Changing a nanobody against response regulator rcp1

The target is response regulator rcp1 from Flavobacterium: MKKAKTIYYLDDDFDDLGFFKEIAEELGHNVKVFSDGRKMLLVLEIQAEKPDVIFLDIHMPVLNGEEILEIIKKSDDLKDIPVVMVSGAYPKKLLQYCSDLGVSCLVKRHNFQEFKQNIAEVLKQIEVIKA

The starting nanobody, numbered sequentially rather than by an antibody scheme: QVQLQESGGGLVQPGGSLRLSCAASGRTESIRSMSWFRQAPGKEREFVAVASKSLGMLFYADSVQGRFTVSRDDAKNTVYLQMNSLKPEDTAVYYCAIRLPSPGKYRDPYWGQGTQVTVSA

Predicted structure:
Amino acid sequence: MKKAKTIYYLDDDFDDLGFFKEIAEELGHNVKVFSDGRKMLLVLEIQAEKPDVIFLDIHMPVLNGEEILEIIKKSDDLKDIPVVMVSGAYPKKLLQYCSDLGVSCLVKRHNFQEFKQNIAEVLKQIEVIKA
Amino acid sequence: QVQLQESGGGLVQPGGSLRLSCAASGRTESIRSMSWFRQAPGKEREFVAVASKSLGMLFYADSVQGRFTVSRDDAKNTVYLQMNSLKPEDTAVYYCAIRLPSPGKYRDPYWGQGTQVTVSA
């Protein structure tokens, strides 16, 4: 039985945020999207409930996804939250990049059903690792 | 057990300043962040500022950015809120809060009893 998850997604591209949110909500999850990394970190600090998973876009101009991952991994309170790195580019290199960071990856897709399948699969993988 | 004691509230004219203090005592070694919230009559409690040790960052609500400064003295387990350029809309009960780390999904905050700030001509 699939349980609704609380999902955070950080990306500076508003179209990607909207597309992801639509799909993840259709999958039955609660999604909070952020376009500003400092705002997401503030919410992580002050909210009583932690998210079940954090999705981070790799390529952002001010505070990129790897920098945010480092901050999260150094926090005793946050380090156990699964993180998924998100990219639209170079899928083969992405797998090695994520393996080196010790995190899961999600490749952006423009096709709704294809991206939905990829999101569902990553969430399933995270559930196994946390178990 | 952690106990929080706020002080420094009062009545002040618009444009004035106040400095709030919140001292934590008891089992304080696991405190990561100390924060300020406020609640005006008839409104929900809202975030004001946080000094986060775990993130190494200070954060402010947009409504107070540039006017309020949060700081802390880790040796005294005390957080301060310097409030400058006070406006009538800053009138509220100000609460100190902490969250202790939790291995679970949920971290309930500990709250102080609050200190009244009134900004009135």
């Amino acid at each position: 039985m699939k349980k609704a998850k609380t999902i955070y997604y950080l990306d500076d591209d508003f179209d990607d945020l909207g597309f992801f949110k639509e799909i993840a909500e259709e999958l039955g999850h609660n999604v909070k999207v952020f376009s500003d990394g400092r705002k997401m970190l503030l919410v992580l600090e002050i909210q009583a409930e932690k998210p079940d998973v954090i999705f981070l876009d790799i390529h952002m101009p001010v505070l990129n996804g790897e920098e945010i991952l480092e901050i999260i991994k150094k926090s005793d309170d946050l380090k156990d939250i699964p993180v998924v790195m998100v990219s639209g580019a170079y899928p083969k290199k992405l797998l090695q990049y994520c393996s080196d960071l010790g995190v899961s990856c999600l490749v952006k897709r423009h096709n709704f059903q294809e991206f939905k399948q990829n999101i569902a699969e990553v969430l399933k993988q995270i559930e196994v690792i946390k178990a | 057990q952690v106990q929080l004691q706020e002080s420094g509230g009062g009545l002040v004219q618009p444009g004035g300043s106040l400095r709030l203090s919140c001292a934590a005592s008891g089992r304080t070694e696991s405190i990561r962040s100390m924060s300020w919230f406020r609640q005006a009559p008839g409104k929900e409690r809202e975030f004001v500022a946080v000094a986060s040790k775990s993130l190494g960052m200070l954060f402010y609500a947009d409504s107070v950015q540039g006017r309020f400064t949060v700081s802390r003295d880790d040796a005294k387990n005390t957080v301060y809120l310097q409030m400058n350029s006070l406006k009538p809309e800053d009138t509220a009960v100000y609460y100190c809060a902490i969250r202790l780390p939790s291995p679970g999904k949920y971290r309930d905050p500990y709250w102080g009893q609050g200190t009244q700030v009134t900004v009135s001509a």

All structures and binding outcomes here are computational predictions, and none has been measured.

1. What does F59N/Y106K/R107K do, when the binder's F59 rests on target R38, L41 and L42, Y106 touches target E49, and R107 forms a salt bridge with target D77? It is predicted to weaken binding greatly, so the starting design stays. No reliable pose emerges. Losing an aromatic ring over two leucines is a plausible cause, but the three changes cannot be separated.

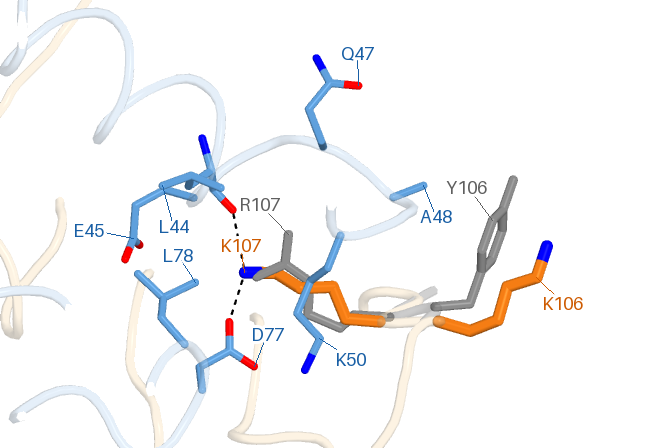
R107K and Y106K near target A48, K50 and D77, with old side chains gray, new ones orange and target residues blue. Throughout, dashed lines are the polar contacts of just the one model drawn; a bond that most other predictions lack is treated as absent in the text.

2. What about R107V alone, replacing a CDR3 arginine that pairs with target D77 and hydrogen-bonds to the backbone of target L44 and Q47? Predicted affinity rises, making this the best design so far. Valine gives up those links but keeps the backbone bond to target A48 and the contact with K50. The binder's R32 now reaches target L44 and D77, suggesting that the long, charged R107 crowded this spot.

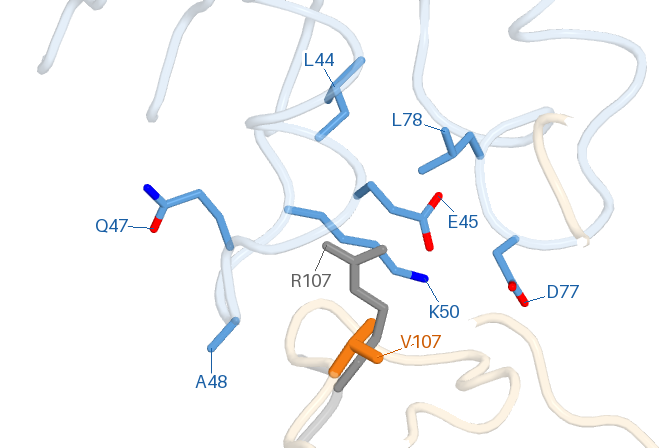
R107V beside target L44, Q47, A48, K50 and D77.

3. How does V107Q fare, putting an amide where valine meets target A48 and K50? It ranks about the same, and V107 stays. Glutamine restores the hydrogen bonds to target L44 and Q47, while the binder's R32 loses its own to L44. The trade appears even, so either uncharged residue seems to suit this position.

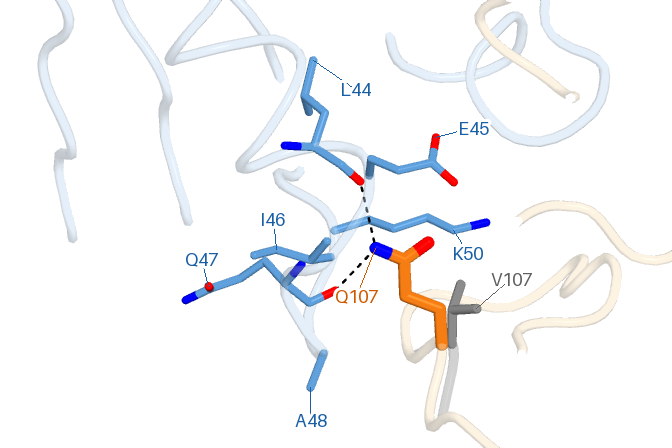
V107Q beside target L44, Q47, A48 and K50.

4. What follows from R32S, shortening a CDR1 arginine that forms salt bridges with target E45 and D77 and bonds to the L44 backbone? The modelled interface deteriorates, and the change is set aside. Serine manages only a hydrogen bond to target D77, and the binder's R99 loses hold of target I46. The missing charge pairs probably go uncompensated in this design.

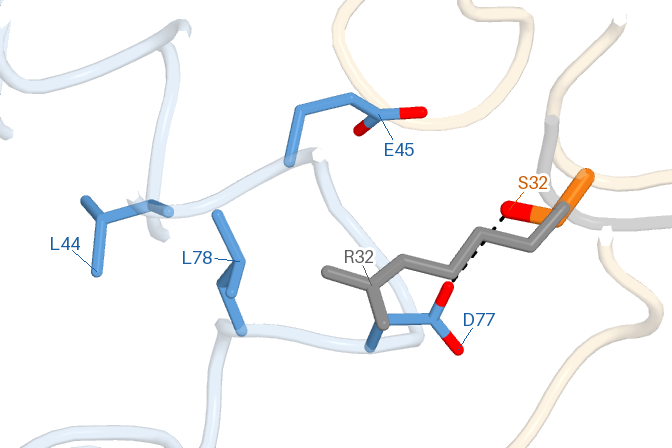
R32S near target L44, E45 and D77.

5. What is the effect of L55N/K105T/Y106W, where CDR2's L55 lies against target L41 and E45, CDR3's K105 pairs with target E49 and D52, and Y106 touches that same E49? Predicted affinity falls sharply, and none of the changes is kept. The binder cannot be placed with confidence. Removing a hydrophobic contact and two salt bridges together may be too much, though the bulky tryptophan could also contribute.

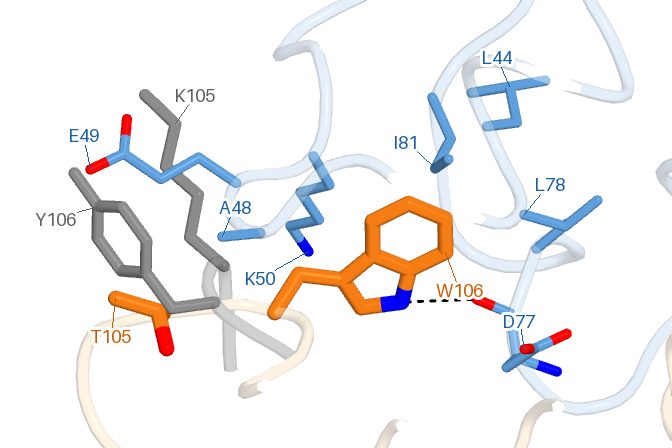
Y106W and K105T near target A48, E49 and K50.

6. Does E29F matter, at a CDR1 position with no lasting target contact? Predicted affinity holds about level, and E29 stays. Phenylalanine finds no steady partner either, presumably because it sits too far from the target.

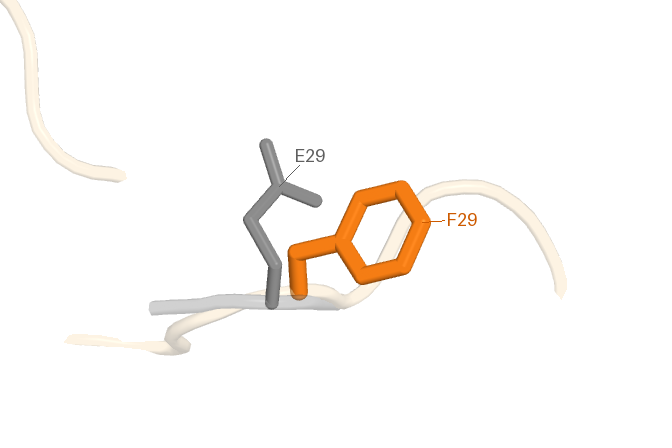
E29F, with no target residue near enough to draw.

7. How does S33N turn out, enlarging a CDR1 serine that sits against target E45 and hydrogen-bonds to it? It is expected to hurt badly, so S33 remains. Asparagine still bonds to target E45 but no longer nestles against it. The binder's R32 trades its hold on target L44 and E45 for a salt bridge with D76. The larger side chain may be pushing its neighbor out of place.

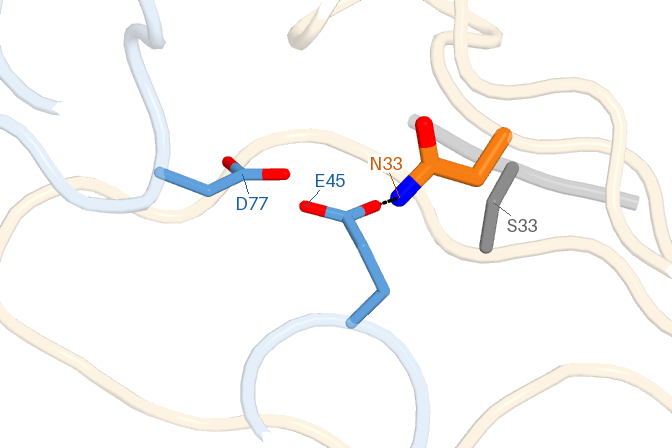
S33N near target E45 and D77.

8. What does Y106R bring, replacing the CDR3 tyrosine that leans on target E49? The modelled interface is essentially unchanged in quality, and Y106 stays. Arginine only grazes target A48 and E49, forming no salt bridge. The ring's contact seems to count for little, and a nearby opposite charge does not guarantee a pairing.

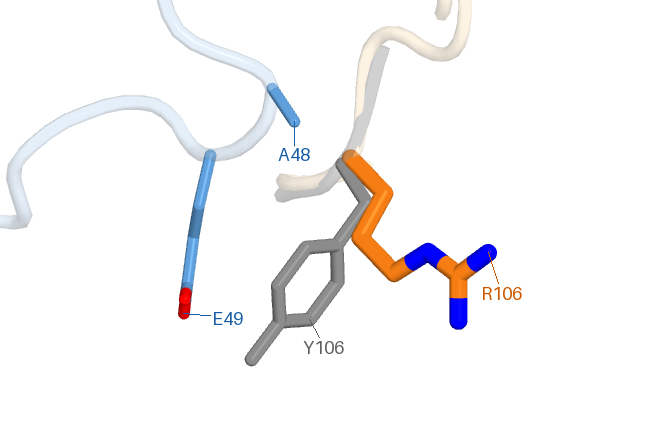
Y106R beside target A48 and E49.

9. What happens with F59Y/Y106F/D108N, when CDR2's F59 covers target R38, L41 and L42, Y106 touches target E49, and D108 brushes target A48? It ranks far worse and is dropped. The binder adopts a different pose: Y59 meets target K39, V43 and I46, F106 moves onto target L41, E45, I71, S75 and L78, and N108 has no steady partner. Even conservative changes can evidently shift a predicted pose, though which one does so here is unclear.

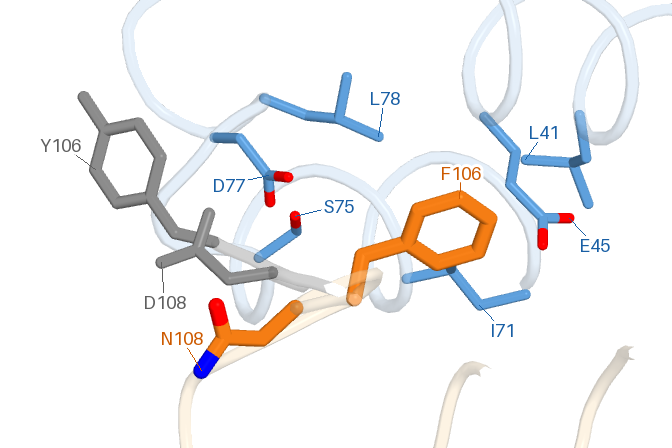
Y106F and D108N near target L41, E45, I71 and S75, with the old binder laid onto the new pose.

10. Where does S52Y/R99F/P101M lead, given that CDR2's S52 hydrogen-bonds to target E45, CDR3's R99 bonds to the backbone of target I46, and P101 skims target D77? It is predicted to weaken binding severely and is discarded. No dependable pose is found. Tyrosine may not fit in serine's space, and a phenylalanine side chain cannot donate a hydrogen bond, but neither effect is isolated.

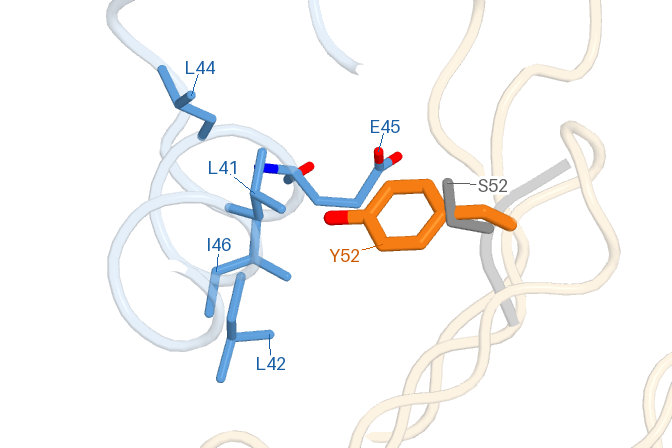
S52Y near target L41, L42, E45 and I46, with the variant laid onto the earlier design's pose.

11. And S33H/S52P/F59L, which replaces two serines bonded to target E45 and the ring lying over target R38, L41 and L42? Predicted affinity falls steeply, leaving the best design so far in place. The complex is too uncertain to show new contacts. Disturbing both the glutamate's partners and the adjacent hydrophobic patch is a likely cause, and proline might also distort CDR2.

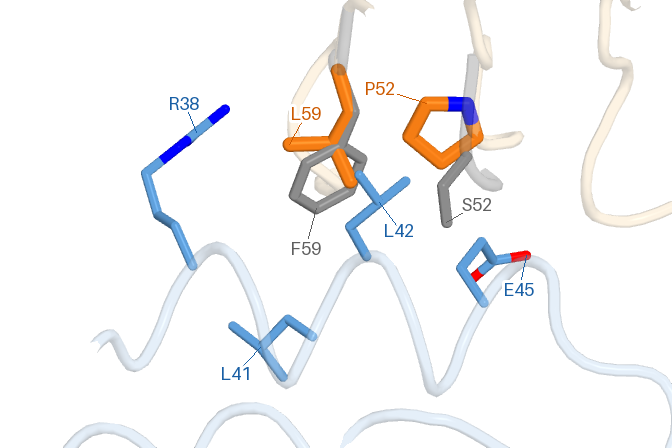
F59L and S52P near target R38, L41, L42 and E45, with the variant laid onto the earlier design's pose.

12. What does K105D do, reversing the charge of the CDR3 lysine that pairs with target E49 and D52? It is expected to hurt, and K105 is retained. Aspartate keeps only the backbone bond to target K50. The likely cost is the loss of both salt bridges, perhaps with repulsion from the two acids.

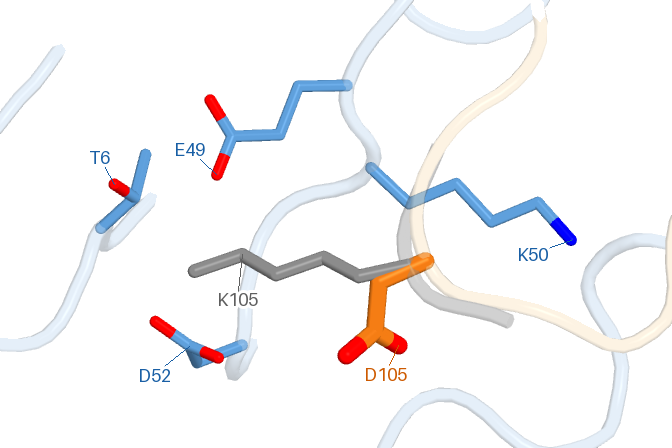
K105D near target T6, E49, K50 and D52.

13. How does R32V/S54N/L55V compare, when R32 pairs with target E45 and D77, CDR2's S54 hydrogen-bonds to target E45, and L55 touches target L41 and E45? The modelled interface deteriorates markedly, and the changes are dropped. V32 touches target D77, N54 shifts to target S75, and V55 leaves target L41 for I71. The binder's S33 also loses target E45, and L58 its bond to target R38. A loosened grip along this helix probably explains the result, with no single change clearly responsible.

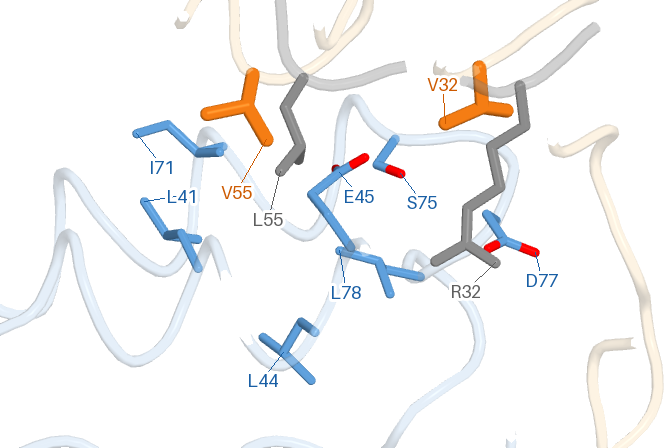
R32V and L55V near target L41, E45, I71 and D77.

14. What comes of L55Q/F59R/S102N, where L55 and F59 share target L41 and CDR3's S102 bonds through its backbone to target K50? It ranks much worse and goes no further. Without a trustworthy pose, the reason is tentative: polar side chains would cover the leucine poorly, and R59 would bring a positive charge close to target R38.

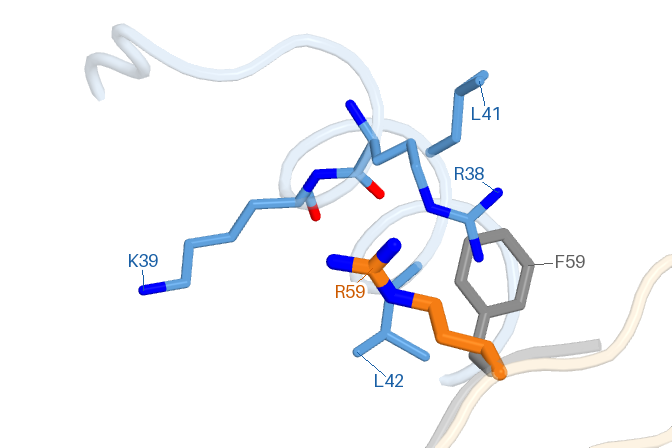
F59R near target R38, K39, L41 and L42, with the variant laid onto the earlier design's pose.

15. What about K105Y, putting an aromatic ring in place of the lysine that bridges target E49 and D52? It is predicted to weaken binding greatly, so lysine stays. Tyrosine keeps a backbone bond to target K50 and lies against K50 and K130, while the binder's S102 loses its bond to K50. As with aspartate, the salt bridges vanish, and the new packing apparently cannot replace them.

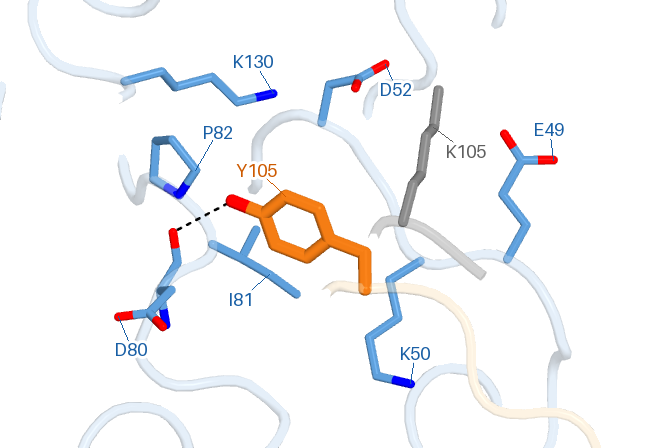
K105Y near target E49, K50, D52 and K130.

16. How does R32S/P101S/G104A fare, when R32 pairs with target E45 and D77, P101 just reaches target D77, and CDR3's G104 bonds through its backbone to target K50? The modelled interface improves, and this becomes the best design so far. S32 and S101 both hydrogen-bond to target D77, and A104 keeps the backbone bond. The binder's V50 now touches target E45, and R99 bonds to that residue's backbone. Since R32S alone ranks worse, one or both CDR3 changes appear to offset it, perhaps through the second bond to D77 or a stiffer loop.

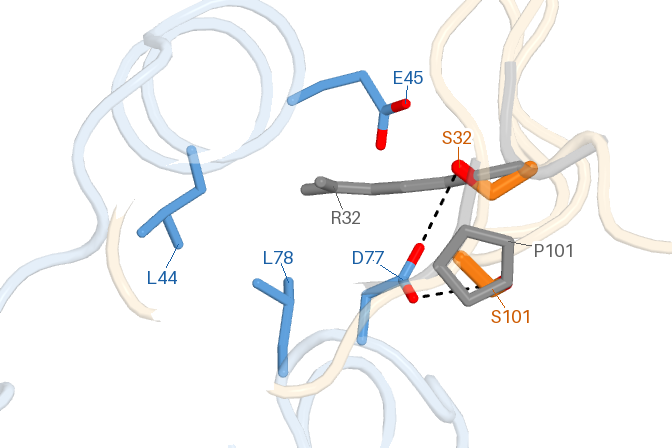
R32S and P101S near target L44, E45, D77 and L78.

17. What does S30N/S33T/L58T do, when CDR1's S30 has no steady contact, S33 bonds to target E45, and CDR2's L58 bonds through its backbone to target R38? Predicted affinity hardly moves, and the changes are not adopted. N30 stays free and T58 keeps the backbone bond. T33 touches target E45 without a hydrogen bond, while the binder's S54 switches to target S75 and V50 to target I46. These new contacts may balance the lost ones.

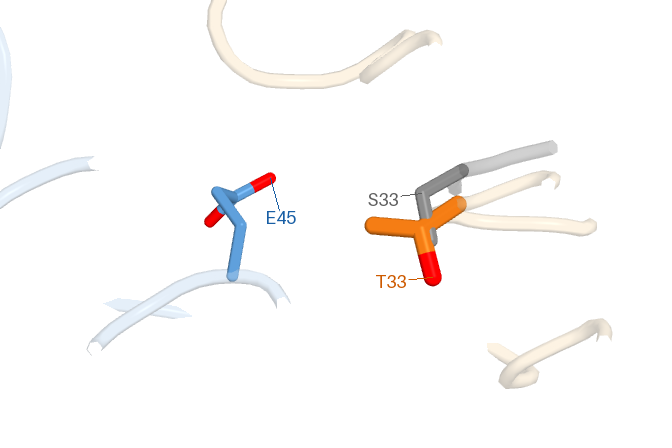
S33T beside target E45.

The best design overall carries R32S/P101S/G104A/R107V and ranks far better than the start, with moderate confidence in its predicted interface: QVQLQESGGGLVQPGGSLRLSCAASGRTESISSMSWFRQAPGKEREFVAVASKSLGMLFYADSVQGRFTVSRDDAKNTVYLQMNSLKPEDTAVYYCAIRLSSPAKYVDPYWGQGTQVTVSA

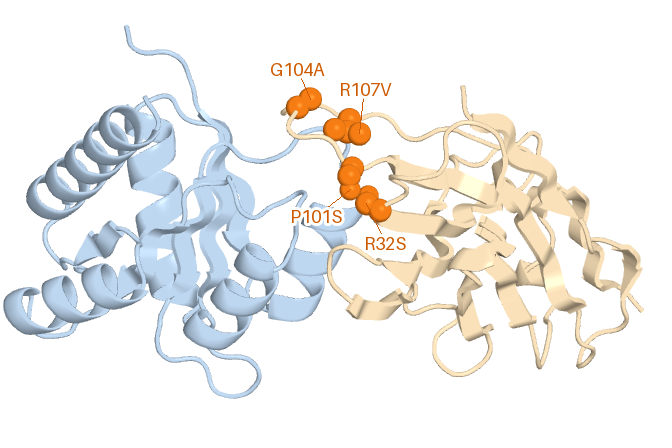
The final complex, with the target pale blue, the binder pale orange and side chains that differ from the start as orange spheres.

What, then, does this target want from a binder? The predictions favor lysine at binder position 105, facing target E49 and D52, within a CDR3 whose backbone bonds to target A48 and K50. At position 107 they prefer uncharged valine or glutamine to arginine. Around target E45 they favor small hydroxyl side chains at binder positions 33, 52 and 54, though not every hydrogen bond is essential. Over target L41 and L42 they favor the hydrophobic L55 and F59. The evidence for positions 52, 54, 55 and 59 comes only from combined changes. Serines at 32 and 101 suit target D77 when introduced together with A104.

The predictions argue against aspartate or tyrosine at 105, asparagine at 33 and R32S on its own, and less directly against bulk at 52 or polar residues at 55 and 59. Binder positions 29 and 106 each tolerate the single change tried there, with no predicted gain.